# A minibinder for a YgiT-type zinc finger protein

The target is a YgiT-type zinc finger protein from a Deltaproteobacteria bacterium.

Target sequence: MKTMPGKCSQCGSRTYSGRTTMQTDLIEIQNIPCTVCQECGEEQIGQRVQKNIDKLLERAGKGKLKTRVVVM

Starting binder: GAREELIARIVYVVRRRRGRRATIVVVDIYRRGDDYIVRFIRRRGGIRTRATLTVDEREALRIAAAARRRARQ

Predicted structure:
Amino acid sequence: MKTMPGKCSQCGSRTYSGRTTMQTDLIEIQNIPCTVCQECGEEQIGQRVQKNIDKLLERAGKGKLKTRVVVM
Amino acid sequence: GAREELIARIVYVVRRRRGRRATIVVVDIYRRGDDYIVRFIRRRGGIRTRATLTVDEREALRIAAAARRRARQ
Repeated sequence: MKTMPGKCSQCGSRTYSGRTTMQTDLIEIQNIPCTVCQECGEEQIGQRVQKNIDKLLERAGKGKLKTRVVVM
Repeated sequence: GAREELIARIVYVVRRRRGRRATIVVVDIYRRGDDYIVRFIRRRGGIRTRATLTVDEREALRIAAAARRRARQ
């Protein structure tokens, strides 16, 4: 059964569309499209966006990024 | 641009399954002109995120009520 649009995959509560900034010890990634659950604060990020984030984190871990801040 | 005025800050803890670290969530609600800005600030496993939403007053009140309910738990 699919989660209904606008509902949290973790608890089923209402979600809102927004943007998030992810800060790690290596890089900060800004302007990430997401939804946020009003009850648990869980952020949901689309699969394609997550793949791009994973690539950035991998490159940062290999020392292949010249900047500490990336804006999506 | 329009200035943001902080009108509420609500802090609550999300507990996960046994053996997992609890997450502290800060919900900041701002008024900006005719809109409301809501920020969810959280830290999980060394990663800090700050999600930003633009919502109307009804939505802001709903979010505040949910956050306050969580804070009482």

All structures and binding effects described here are inferred by computation, not observed in experiments.

## The binder's loops

The first mutant changes arginine 17 to lysine and arginine 21 to glutamate, and the pair is expected to hurt binding. Neither loop position holds a steady contact with the target, before or after. Elsewhere some contacts form, while the binder's Arg62 and Ala66 stop packing on target Arg14 and Gln38, but nothing local explains the result. The starting design remains the parent sequence.

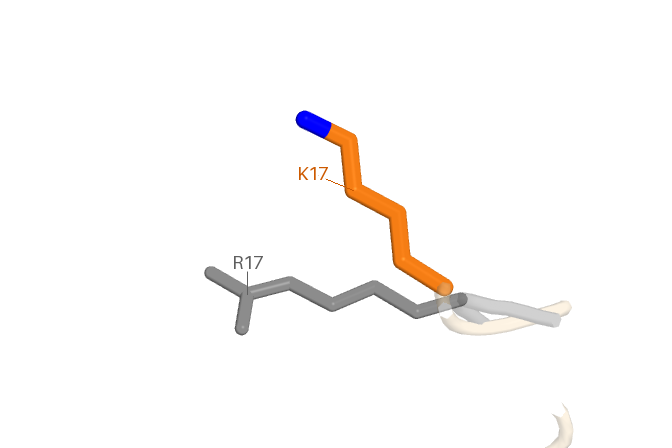
Arginine 17 to lysine, with the old side chain gray and the new one orange; target residues, blue in these close-ups, are too distant to appear here. Only one of the repeated predictions is pictured each time, with dashes for its possible hydrogen bonds; some don't hold up in repeat predictions, and the text doesn't count them.

Swapping glycine 46 to histidine is also expected to hurt. The glycine only grazes target Gln23 and Thr24, whereas the histidine packs against target Asp25 and hydrogen-bonds to it. Binder Arg62 and Ala66 again lose their packing, so the new bond may come at the price of a shifted fit.

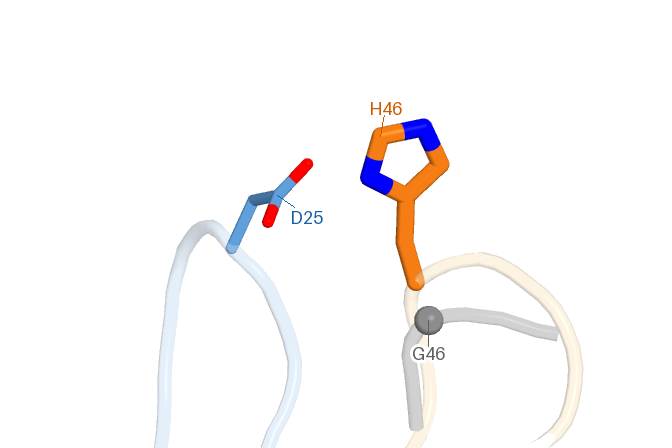
Glycine 46 to histidine, beside target Asp25.

## The helix and the pairing strand

With isoleucine 63 to lysine, the prediction is that binding is badly hurt. The isoleucine projects from the binder's helix onto target Tyr16, and the mutant cannot be placed on the target with any confidence. A charged, flexible side chain is probably a poor substitute for a branched hydrocarbon against that ring.

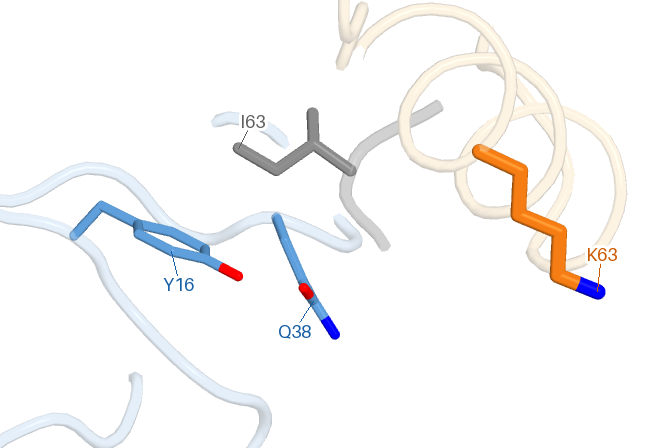
Isoleucine 63 to lysine, overlaid on the parent's pose, with target Tyr16 and Gln38.

Changing arginine 48 to tyrosine is expected to hurt. This position lies in the binder's fourth strand, which pairs with a target strand, and its backbone hydrogen-bonds to that of target Gln23. The tyrosine keeps this bond and adds packing on Gln23, so the contacts leave the setback unexplained.

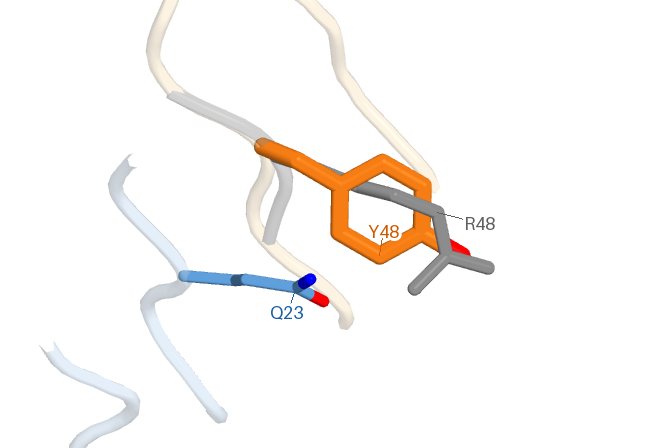
Arginine 48 to tyrosine, next to target Gln23.

Arginine 48 to valine is likewise expected to hurt. The backbone bond to target Gln23 survives, while contacts around target Gln38 to Cys40 rearrange. Since both an aromatic and a small branched residue fall short, arginine's charge or polarity may matter here, even without a steady side-chain partner.

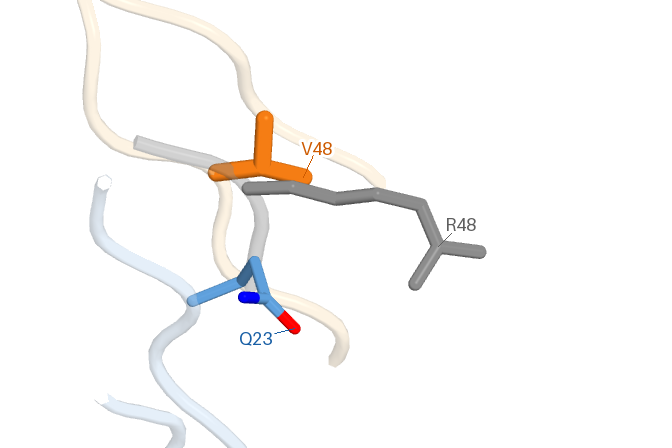
Arginine 48 to valine, next to target Gln23.

## Around the target's Cys40 loop

The next mutant combines tyrosine 12 to tryptophan with arginine 44 to asparagine, and it is expected to hurt. In the binder's first strand, the tyrosine merely brushes the target from Gln38 to Gly41, while the tryptophan packs on Cys40. The asparagine, however, gives up the arginine's salt bridge to target Glu42. That loss may outweigh the added packing, though the swaps cannot be judged separately.

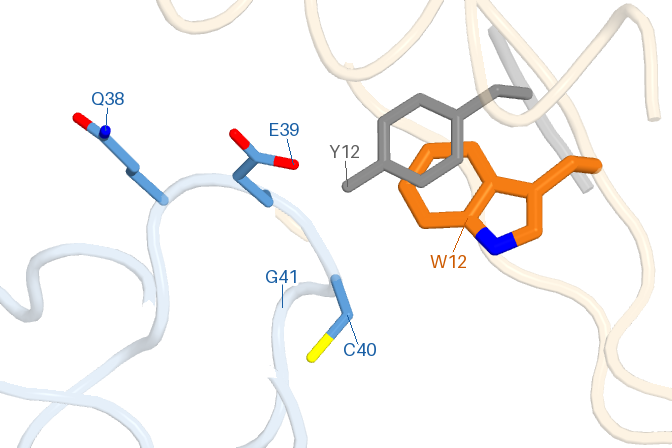
Tyrosine 12 to tryptophan, with target Gln38, Glu39, Cys40 and Gly41.

Arginine 16 to glutamate is expected to make little difference. This loop arginine only skims target Glu42, and the glutamate has no lasting contact, which may be why reversing the charge is tolerated. The parent sequence keeps its arginine.

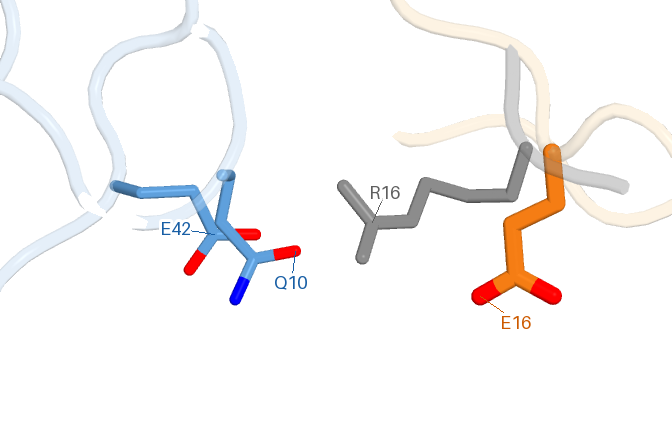
Arginine 16 to glutamate, with target Gln10 and Glu42.

Together, phenylalanine 40 to histidine and leucine 53 to phenylalanine are expected to hurt. In the binder's third strand, the histidine trades packing on target Val36 for packing on Cys40 and a hydrogen bond to the Gln38 backbone. The new Phe53 still touches target Val36 but meets Gln38 instead of Tyr16. Binder Glu59 also leaves Tyr16, and binder Thr52 loses its backbone pairing with target Arg19, suggesting that this end of the interface loosens.

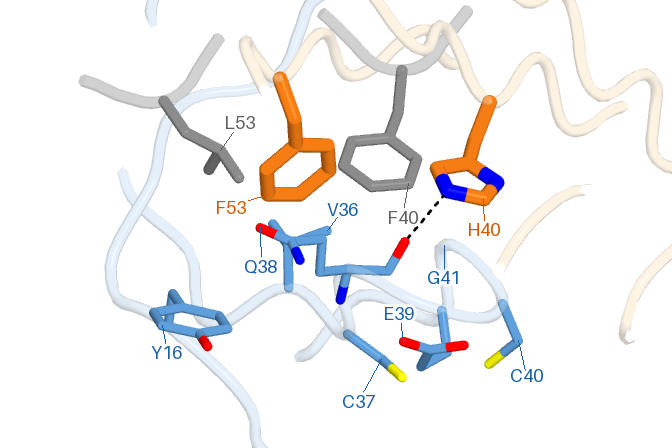
Phenylalanine 40 to histidine and leucine 53 to phenylalanine, with target Tyr16 and Val36 through Gly41.

## The helix and sheet facing Tyr16, Val36 and the glutamates

Pairing isoleucine 63 to valine with arginine 70 to leucine is expected to hurt. The valine still rests on target Tyr16, though with a smaller side chain. Farther along the helix, the leucine packs on target Glu39 but cannot hydrogen-bond to its backbone as the arginine does. Either change could be responsible.

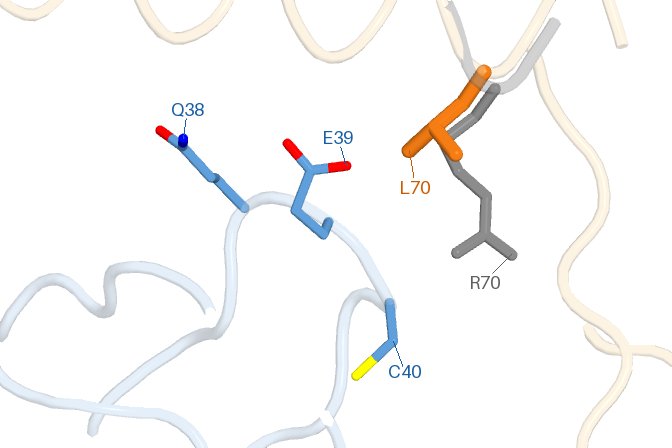
Arginine 70 to leucine, with target Gln38, Glu39 and Cys40.

Isoleucine 63 to threonine is expected to hurt severely. Where the isoleucine packs on target Tyr16, the threonine leaves the complex without a reliable model. Threonine is about the size of valine, which keeps the contact, so polarity is the likelier problem, in keeping with the lysine result.

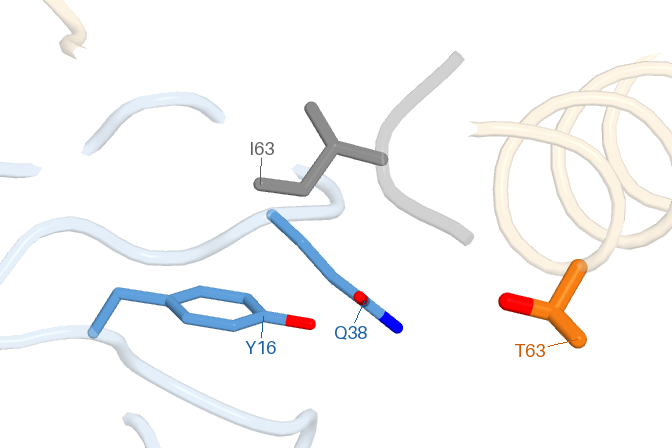
Isoleucine 63 to threonine, overlaid on the parent's pose, with target Tyr16 and Gln38.

Swapping alanine 51 to lysine is expected to hurt a great deal too. The alanine sits in the pairing strand, tucked against target Thr20 and Glu43, and no convincing binding arrangement emerges with lysine. Although Glu43 offers an opposite charge, there is probably too little room for so long a side chain.

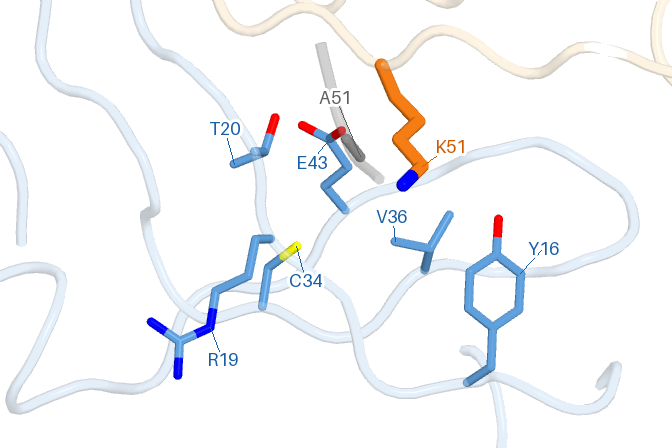
Alanine 51 to lysine, with target Tyr16, Arg19, Thr20, Cys34, Val36 and Glu43.

A mutant carrying arginine 50 to methionine and arginine 69 to valine is expected to hurt. The methionine preserves the backbone bonds to target Thr20 and Thr21, but the valine on the helix loses the salt bridge to target Glu39, and binder Arg62 and Ala66 come off target Gln38. Removing positive charge opposite an acidic surface is a plausible cause, although neither swap is isolated.

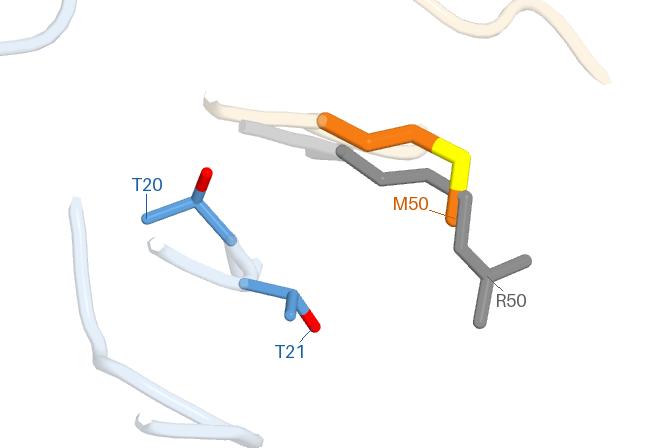
Arginine 50 to methionine, with target Thr20 and Thr21.

From arginine 42 to alanine, the expectation is that binding is hurt substantially. Reaching from the third strand, the arginine packs on target Gly41, hydrogen-bonds to its backbone and forms a salt bridge with target Glu42. Alanine does none of this, and binder Thr49, Ala51 and Ala66 lose packing as well. The arginine appears to anchor this side of the interface.

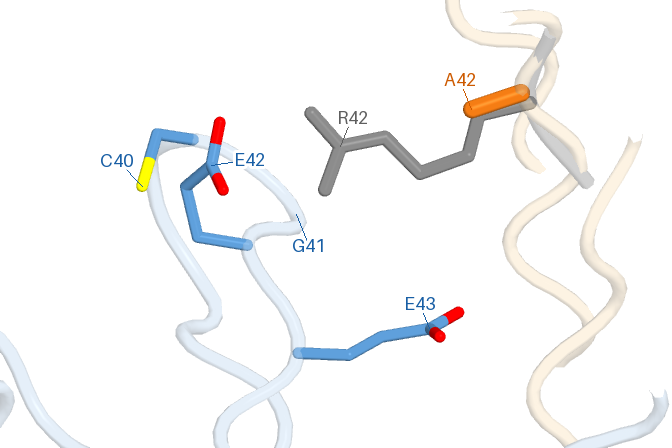
Arginine 42 to alanine, with target Cys40, Gly41, Glu42 and Glu43.

## The Tyr16 patch and neighboring Arg19

Leucine 53 to phenylalanine, together with valine 55 to threonine, is expected to hurt heavily. In the parent sequence the leucine packs on target Tyr16 and Val36, and the valine lies at the fringe of Tyr16. The mutant's position on the target is left uncertain. A hydroxyl beside this hydrophobic patch may be unwelcome, or the larger ring may not fit in this setting.

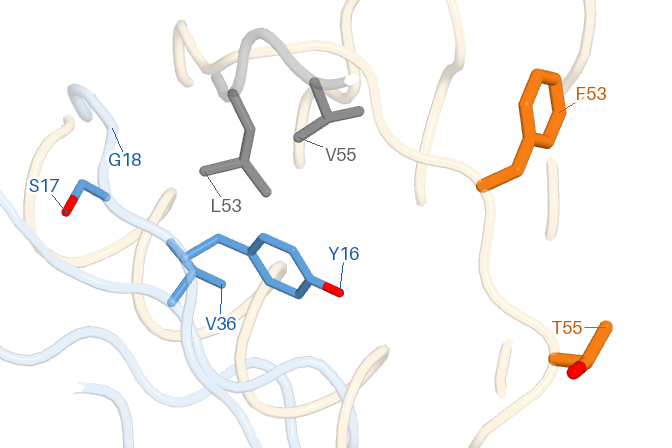
Leucine 53 to phenylalanine and valine 55 to threonine, overlaid on the parent's pose, with target Tyr16, Ser17, Gly18 and Val36.

Phenylalanine 40 to tyrosine, together with leucine 53 to phenylalanine, is expected to help. Tyr40 retains the packing on target Val36 and Gly41, while Phe53 covers target Tyr16 and Val36 and also reaches Thr3. Binder Asp34 and Asp35 pick up target Lys2, though binder Arg42 loses its salt bridge. The earlier histidine mutant differs only at position 40, so tyrosine is the better partner for Phe53, perhaps because it keeps Val36 covered. Neither swap is tested alone, and both enter the new parent sequence.

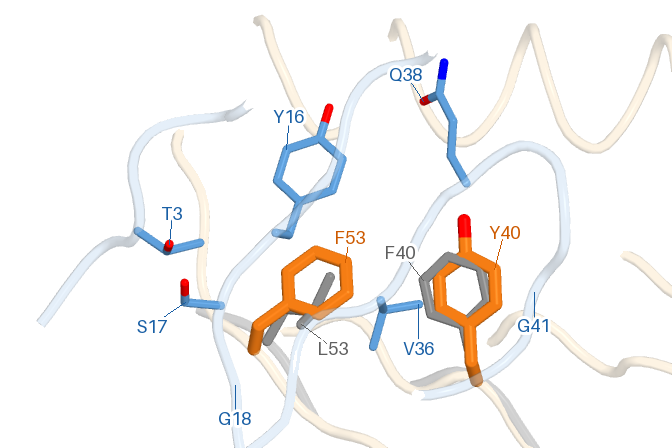
Phenylalanine 40 to tyrosine and leucine 53 to phenylalanine, with target Thr3, Tyr16, Ser17, Gly18, Val36, Gln38 and Gly41.

On that background, threonine 52 to glutamate is expected to help further. Both residues pair with target Arg19 through the backbone. A negative charge near that arginine may be favorable, but no salt bridge appears, so the local contacts do not settle the reason. Elsewhere, binder Tyr12 engages target Glu39 and binder Val14 packs on Cys40, while the contacts with target Lys2 disappear. Glu52 joins the parent sequence.

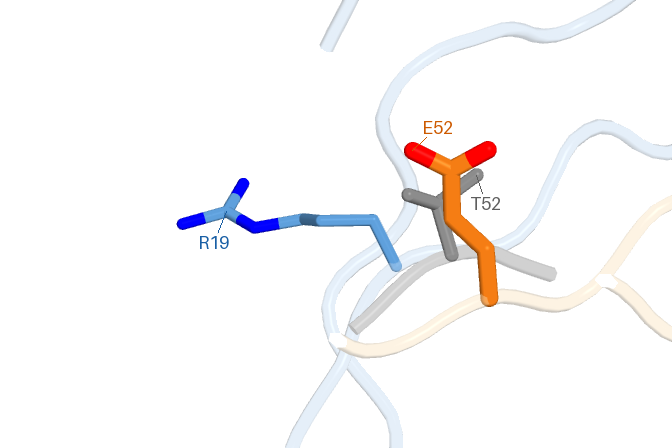
Threonine 52 to glutamate, beside target Arg19.

Changing glutamate 59 to tyrosine is expected to hurt markedly. In the current parent sequence, this helix glutamate forms a salt bridge with target Arg14 and both packs on and hydrogen-bonds to Tyr16. The tyrosine abandons these for packing on target Gln38, and the contacts binder Tyr12 and Val14 had just gained are lost. The acid probably helps hold the helix in place, and it stays.

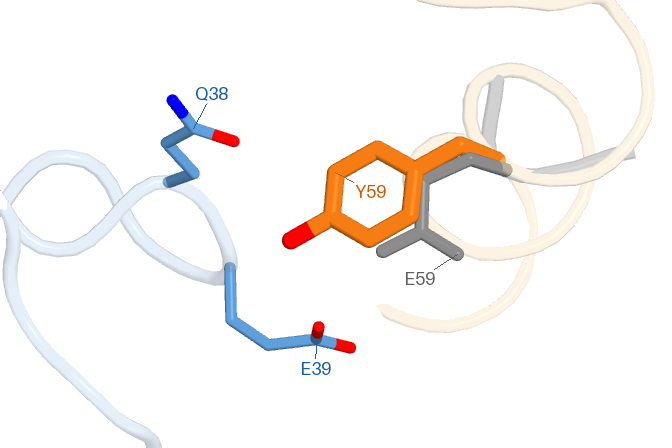
Glutamate 59 to tyrosine, with the earlier binder overlaid on the new pose and target Gln38 and Glu39 drawn.

## The whole interface

The best design carries phenylalanine 40 to tyrosine, threonine 52 to glutamate and leucine 53 to phenylalanine. Its interface is modelled with confidence, and it is predicted to bind far better than the starting design.

Final binder: GAREELIARIVYVVRRRRGRRATIVVVDIYRRGDDYIVRYIRRRGGIRTRAEFTVDEREALRIAAAARRRARQ

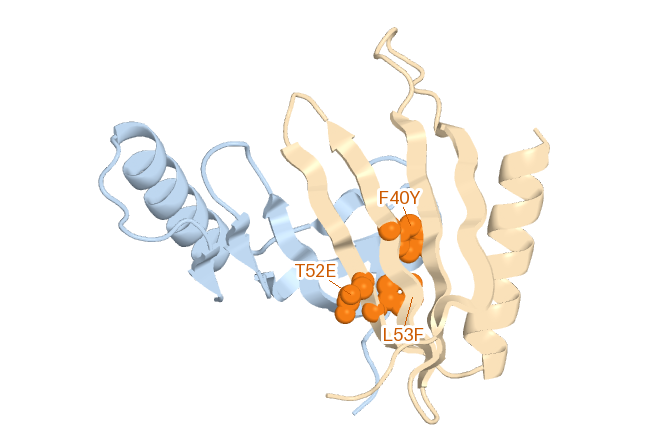
The final complex, with the target pale blue, the binder pale orange and the side chains that differ from the start as orange spheres.

The predictions favor a binder whose strand pairs, through positions 48, 50 and 52, with target Gln23, Thr21 and Arg19. Along that strand they prefer arginine at 48, a small residue at 51 and glutamate at 52. Target Tyr16 and Val36 call for hydrophobic cover, supplied by binder Ile63 and Val55 and by Tyr40 and Phe53 in combination.

Around this patch, the models favor complementary charges: binder Glu59 facing target Arg14, and binder Arg42 against the target's Gly41 backbone, Glu42 and Glu43. Arginines 44, 50, 69 and 70 also seem worth keeping, though they are changed only in paired swaps. The clearest things to avoid are a polar or charged residue at 63, a long side chain at 51, and the loss of Arg42 or Glu59. An extra contact at the edge, as with histidine at 46 or tyrosine at 48, is not enough to improve predicted binding.